User: How can a nanobody grip a surface where greasy side chains lie among acidic ones? The target is PhoB, the phosphate regulon transcriptional regulatory protein, from Roseobacteraceae.

Target: MYRILHVEDDDDIREICRISFDFAGLTDVVQCHDAFSALEVCDDHEPDLLLLDQMMPGMNGMELLAELRKKPAYQDVPAVFFSALSQESERDEMMRSGAIDIISKPFDPMTLGEKIWKFFET

Starting nanobody: QVQLQESGGGLVQAGGSLRLSCAASGNTSILRLMGWYRQAPGKEREFVAAITRSGATEYADSVKGRFTISRDNAKNTVYLQMNSLKPEDTAVYYCASINLEYWGQGTQVTVSS

Computed backbone of the complex, before any changes:
């Protein structure tokens, strides 16, 4: 079963996403409420996909990805950011940081699980 | 099977309020996450709000602060309280289950200027 590390600081969004993942059969998901807690658990988890909120207090999504990429187990793990993009240059920066895609906020939580599942099918 | 039935739509003047209801019947185990969508003529269907059985919520930016989603688990009913309505809120509003597996028939909301 595919393994996901999901980092999202909003409690409601995190709960909603958990339900969407469960319904889609994505049941091996570790959710963290910030980047620091993700770094505390990352050595105990071998994810197949990183789902990272970009705007988080303390350490943002791109900074977290850079820290994770220092670890051999995370060098090639695909990453997807959740971000409220206002300009194409912001999207380009996140893609150059190593993301394979960006999900724009606000996003539709009712169909999220199916959208995430597609990252594994290719 | 789950059946979803919306009600409460209508014609209202800008600045007014409406409360939509979505009654669910049948196998309600899928009601862990319910939502409202809307579709204006000539536009794509748009996410409005979602609520979990425990009460966690999410809103589209265009309605945040004006709309409130809520639910009564004993009645298997989800509500959308729409305040400070604007002409751009004019649409058919649909209640839906997670992954859009079940839909209601829709209820028309028309906001006149």

Reply: It has to cover nonpolar groups without stranding charges away from water. All structures and binding effects here are computed, not measured. Numbering is sequential along each chain, not an antibody scheme. Substitutions are always in the binder, and the residues they touch are PhoB's.

User: Arg32 in CDR1 lies against Ile19 and forms a salt bridge with Asp22. Thr52 in CDR2 hydrogen-bonds to Glu15 and touches Ile16 and Ile19. What do arginine 32 to methionine and threonine 52 to valine do to affinity?

Reply: They lower predicted affinity. Met32 meets Ile19 and Phe23, and Val52 keeps the isoleucines, but both polar bonds disappear. Nonpolar contact probably cannot compensate. The starting design remains the parent sequence.

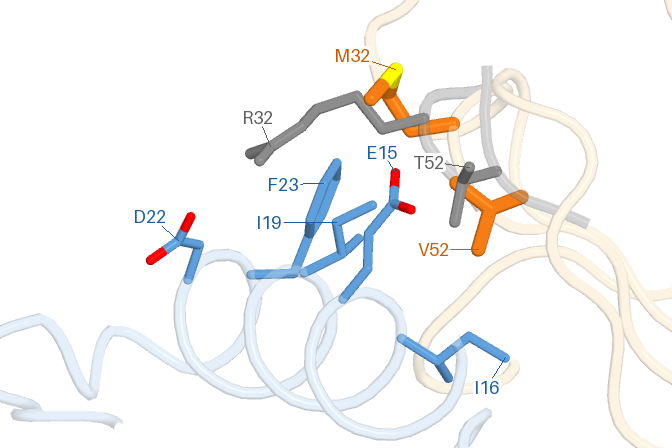
Substitutions at 32 and 52 near Glu15, Ile19 and Asp22, with old side chains gray, new ones orange and target residues blue. Dashes in these pictures mark polar contacts in a single prediction; the text goes by what most predictions agree on, which may be fewer bonds.

User: Leu33 in CDR1 rests on Met110, and Leu100 in CDR3 on Thr111. Leucine 33 to tyrosine with leucine 100 to methionine: gain, loss or wash?

Reply: A large predicted loss. No reliable binding arrangement emerges, and neither substitution can be blamed separately.

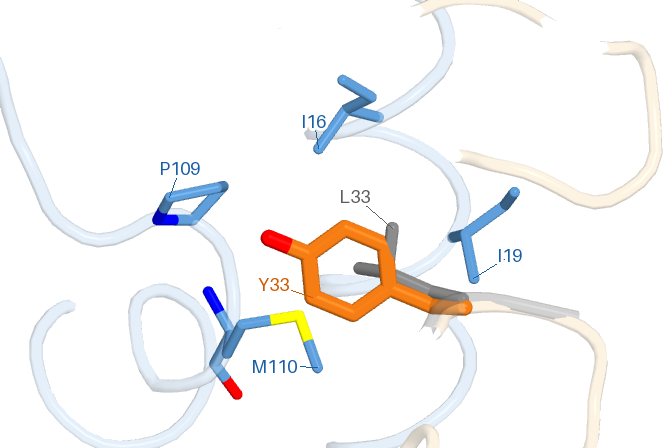
Leucine 33 to tyrosine, overlaid on the parent's pose near Ile16, Ile19, Pro109 and Met110.

User: Does leucine 33 to serine alone, at that Met110 contact, weaken the interaction?

Reply: Yes, sharply in the prediction, leaving the placement uncertain. A small polar group probably cannot replace leucine's nonpolar packing.

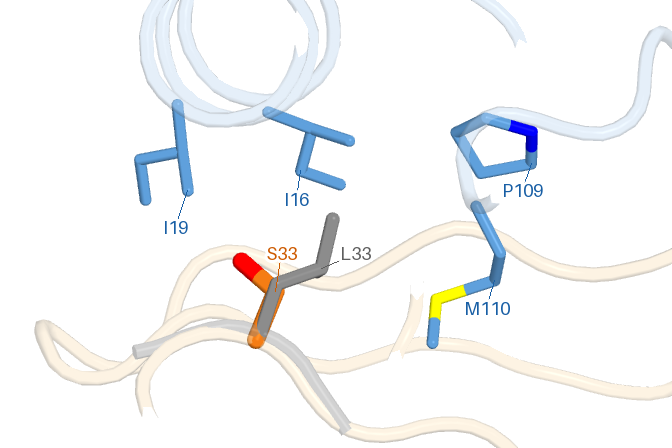
Leucine 33 to serine, overlaid on the parent's pose near Pro109 and Met110.

User: Gly35 in CDR1 grazes Met110, while Ile98 in CDR3 contacts Ile19 and Phe23. Summarise the consequence of glycine 35 to tyrosine with isoleucine 98 to aspartate.

Reply: Greatly reduced predicted binding, with no dependable pose. Crowding at 35 or a charge against nonpolar residues could each be responsible.

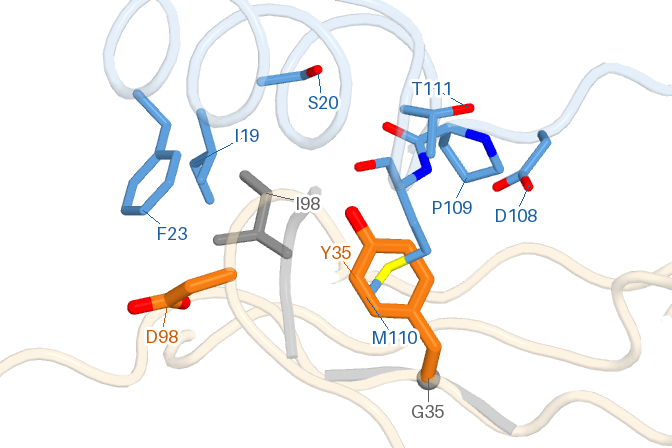
Tyr35 and Asp98 substitutions, overlaid on the parent's pose near Ile19, Phe23 and Met110.

User: What does glycine 35 to tyrosine do when paired with arginine 32 to tyrosine, at the Asp22 salt bridge?

Reply: Predicted affinity falls steeply, again without a trustworthy pose. Both designs containing Tyr35 fare badly, suggesting little room there.

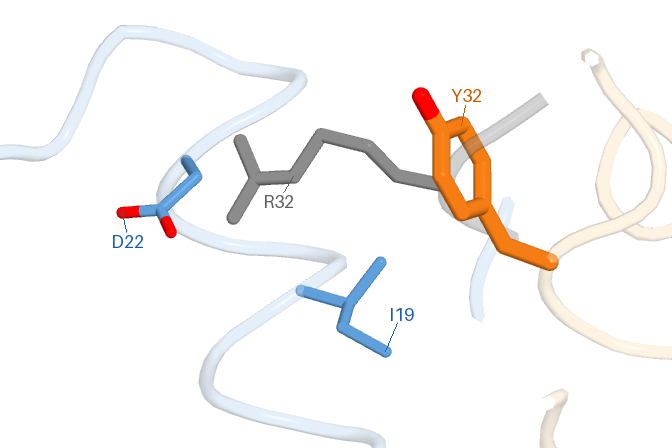
Arginine 32 to tyrosine beside Ile19 and Asp22.

User: Tyr59 in CDR2 only brushes Pro106. Is tyrosine 59 to phenylalanine a gain, loss or wash?

Reply: A predicted wash. Phe59 is equally peripheral, so the hydroxyl seems dispensable. The parent sequence stays.

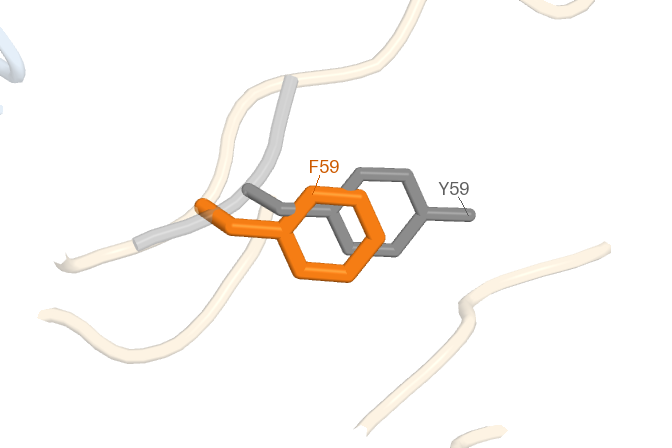
Tyrosine 59 to phenylalanine, with no target residue close enough to draw.

User: Leu33 sits on Met110, which Ala96 in CDR3 scarcely reaches. Do leucine 33 to tryptophan and alanine 96 to valine weaken the interaction?

Reply: Yes, the modelled interaction is far weaker and has no convincing pose. Val96 may contribute, but with smaller and larger replacements both faring badly, position 33 seems to need leucine's size and shape.

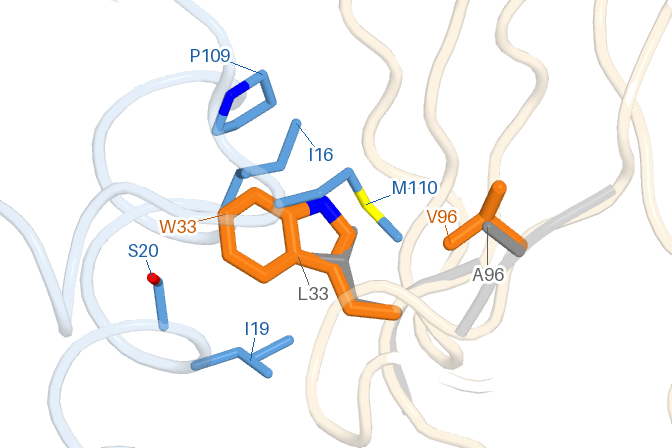
Trp33 and Val96 substitutions, overlaid on the parent's pose near Ile19, Pro109 and Met110.

User: Summarise the effect of arginine 32 to tyrosine alone, replacing the partner of Ile19 and Asp22.

Reply: Reduced predicted binding. Tyr32 lies against Phe23 but, like methionine, cannot form the salt bridge, which likely explains the drop. The steeper fall with Tyr35 added implicates that substitution too.

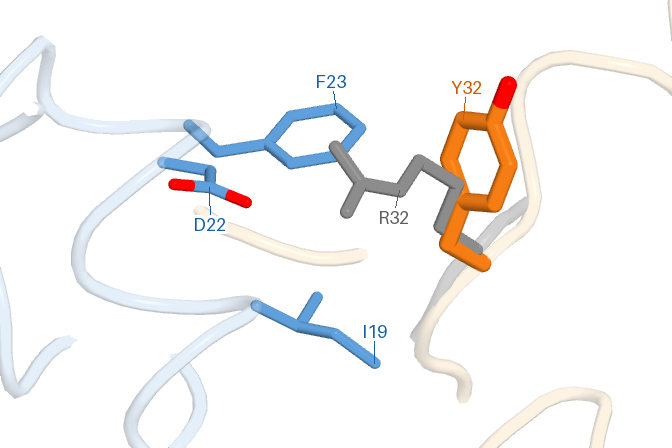
Arginine 32 to tyrosine near Ile19, Asp22 and Phe23.

User: Thr57 in CDR2 skims Asp12 and Ile16. What does threonine 57 to leucine do to affinity?

Reply: Nothing meaningful; predicted affinity holds steady. Leu57 hydrogen-bonds to Asp12 through its backbone, which needs no particular side chain. The substitution is not kept.

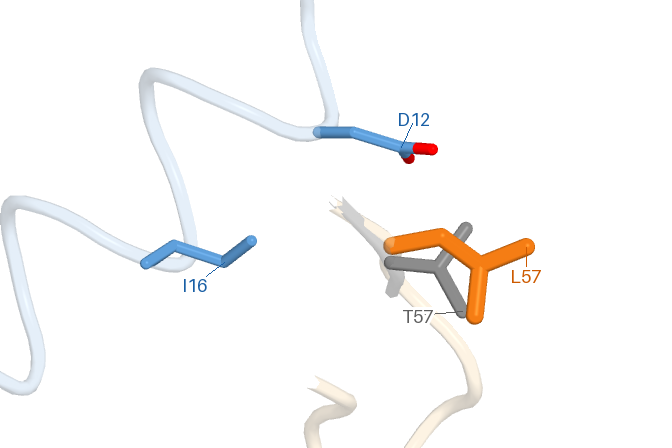
Threonine 57 to leucine near Asp12 and Ile16.

User: Asn99 in CDR3 touches Phe23 and shares a backbone hydrogen bond with Met110. Quick check on asparagine 99 to tyrosine: gain, loss or wash?

Reply: A heavy predicted loss, with the binder's position unresolved. The ring may be too bulky for the loop to sit as before.

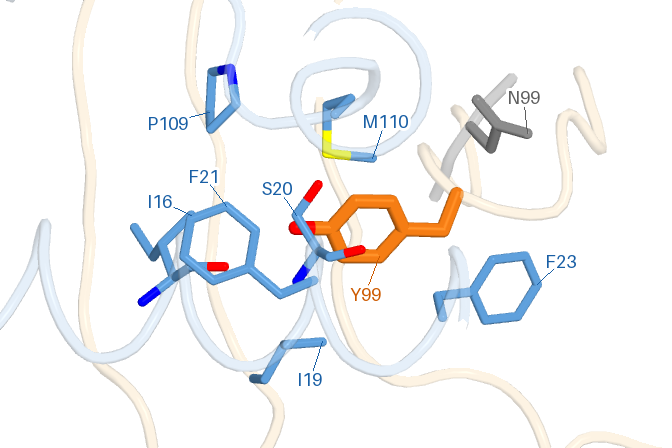
Asparagine 99 to tyrosine, overlaid on the parent's pose near Ile19, Phe23 and Met110.

User: Tyr59 is at the fringe of Pro106, and Ser97 in CDR3 at the fringe of Met110. Do tyrosine 59 to methionine and serine 97 to glycine weaken the interaction?

Reply: No, it is predicted to tighten, and this becomes the parent sequence. Both new residues remain marginal, while the binder's Leu100 gains contact with Met110 and Asn99 loses its backbone bond. Glycine may let CDR3 resettle, but the contacts credit neither substitution clearly.

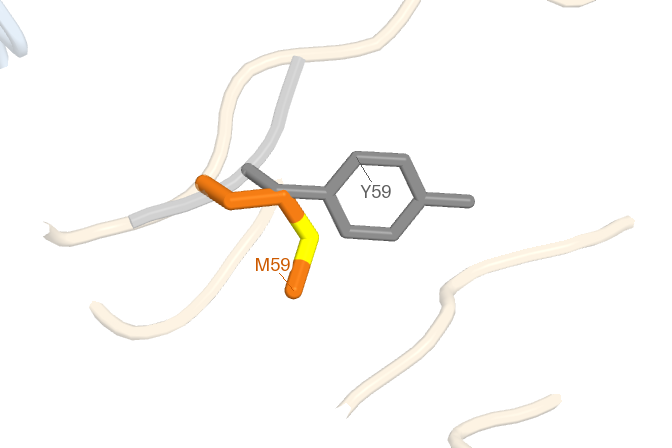
Tyrosine 59 to methionine, with no target residue within drawing range.

User: Ala56 in CDR2 contacts Asp12 and Ile16, and Leu100 now meets Met110. Summarise alanine 56 to tyrosine with leucine 100 to glutamine.

Reply: Much reduced predicted binding. Tyr56 adds Ile13 and Gln100 still reaches Met110, but the binder's Thr52 loses its hold on Glu15. The ring may displace CDR2, though the polar glutamine could also cost something.

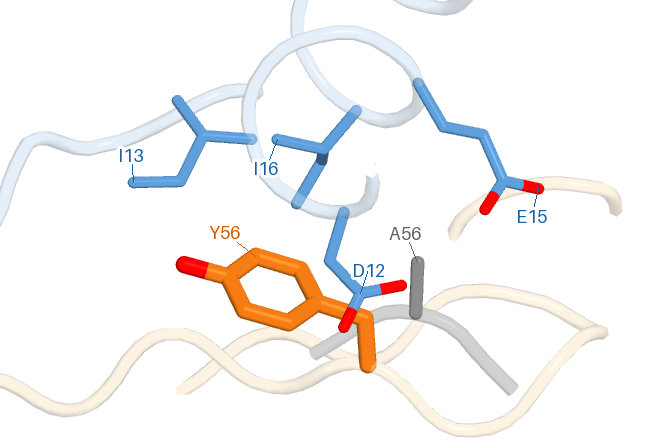
Alanine 56 to tyrosine near Asp12, Ile13, Glu15 and Ile16.

User: Glu58 in CDR2 lies on Pro106 and hydrogen-bonds to the backbone of Phe107. What does glutamate 58 to asparagine do to affinity?

Reply: It raises predicted affinity and is carried forward. Asn58 touches Ile13 instead. The binder's Leu33 shifts from Met110 to Ile16, Ile98 gains Pro109, and Thr57's backbone bonds to Asp12. Removing a negative charge beside this acidic and nonpolar surface plausibly helps.

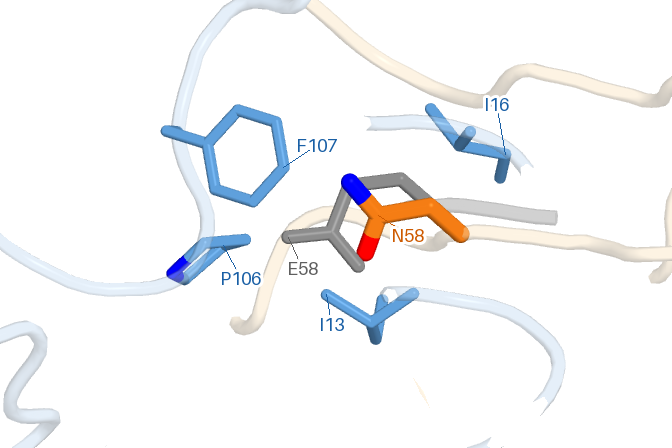
Glutamate 58 to asparagine near Ile13, Ile16, Pro106 and Phe107.

User: Ser54 in CDR2 hydrogen-bonds to Glu15, and Asn99 still touches Phe23. Serine 54 to arginine with asparagine 99 to phenylalanine: gain, loss or wash?

Reply: A large predicted loss. Arg54 hardly reaches Glu15, despite their opposite charges. Phe99 spreads across Ile19, Ser20, Phe23, Pro109 and Met110, while the binder's Leu33 loses Ile19 and Ile98 loses Pro109. The ring may displace its neighbours, consistent with Tyr99, but the lost hydrogen bond could matter too.

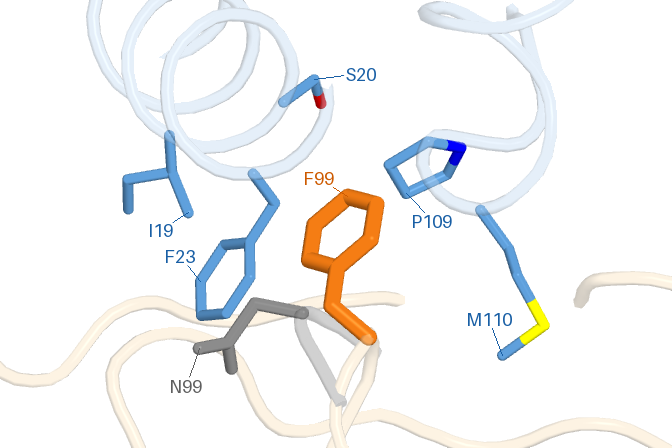
Asparagine 99 to phenylalanine among Ile19, Ser20, Phe23, Pro109 and Met110.

User: Ile98 now rests on Pro109 and Met110. Does isoleucine 98 to tyrosine weaken the interaction?

Reply: Yes, greatly, according to the prediction. Tyr98 contacts Phe23 instead, and the binder loses Leu33's contact with Ile16 and Thr57's bond to Asp12. A compact aliphatic side chain apparently fits better.

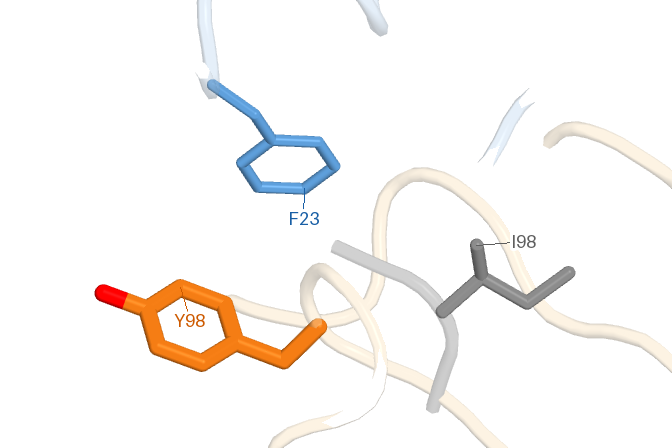
Isoleucine 98 to tyrosine beside Phe23, with the parent overlaid on the new pose.

User: Leu33 now nestles among Ile16, Ile19 and Pro109, and Thr57's backbone bonds to Asp12. Summarise leucine 33 to tyrosine with threonine 57 to alanine.

Reply: Strongly reduced predicted binding, without a credible pose. Crowding at 33 is the likelier cause, since position 57 tolerated leucine earlier, but alanine is not cleared.

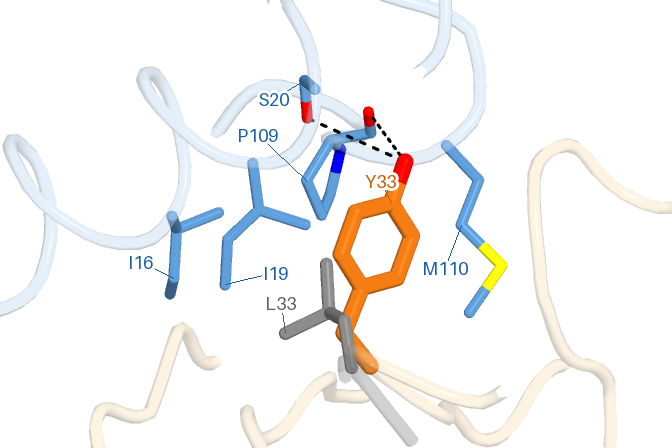
Leucine 33 to tyrosine near Ile16, Ile19, Pro109 and Met110.

User: Asn58 touches Ile13, and Leu100 now just grazes Phe23. What do asparagine 58 to leucine and leucine 100 to isoleucine do to affinity?

Reply: They raise predicted affinity, and both are kept. Leu58 fits against Ile16, Phe107 and Pro109, while Ile100 makes no lasting contact. Covering that nonpolar patch is the likely benefit, although the substitutions are not tested apart.

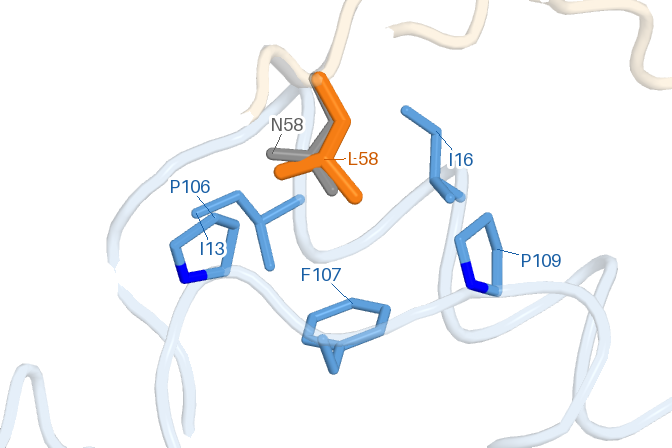
Asparagine 58 to leucine near Ile16, Phe107 and Pro109.

User: Which design is best overall?

Reply: That last one, with Leu58, Met59, Gly97 and Ile100. It is predicted to bind far better than the starting nanobody, with a confidently modelled interface.

Final sequence: QVQLQESGGGLVQAGGSLRLSCAASGNTSILRLMGWYRQAPGKEREFVAAITRSGATLMADSVKGRFTISRDNAKNTVYLQMNSLKPEDTAVYYCAGINIEYWGQGTQVTVSS

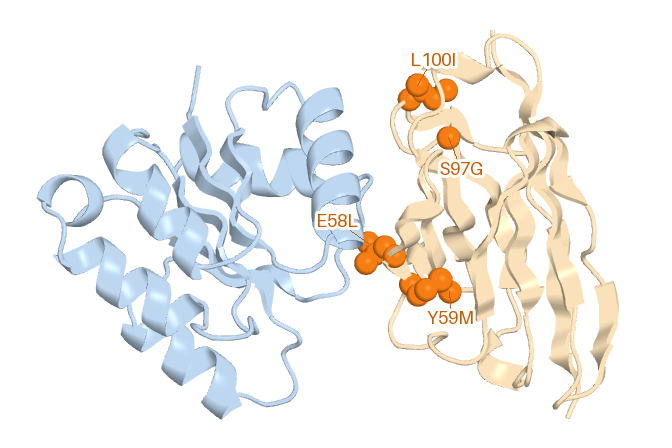
The final complex, with the target pale blue, the binder pale orange and side chains differing from the start as orange spheres.

User: What does this target want from a binder?

Reply: The predictions favor an aliphatic center with polar edges. The binder's Leu33, Leu58 and Ile98 cover the patch formed by PhoB's helical Ile16 and Ile19 and its loop residues Phe107, Pro109 and Met110. Framework residues Phe47 and Trp103 add packing on that loop, though neither is varied here.

Around them, the binder supplies partners for PhoB's acids: Arg32 for Asp22, the Thr52 and Ser54 hydroxyls for Glu15, Thr57's backbone for Asp12, and Tyr37 for Asp108. Binder positions 57 and 59 appear tolerant.

The predictions disfavor serine at 33, glutamate at 58 and giving up the salt bridge at 32. They also argue against aromatic rings at 98 and 99, and probably at 33, 35 and 56, where extra bulk seems to disturb the existing fit.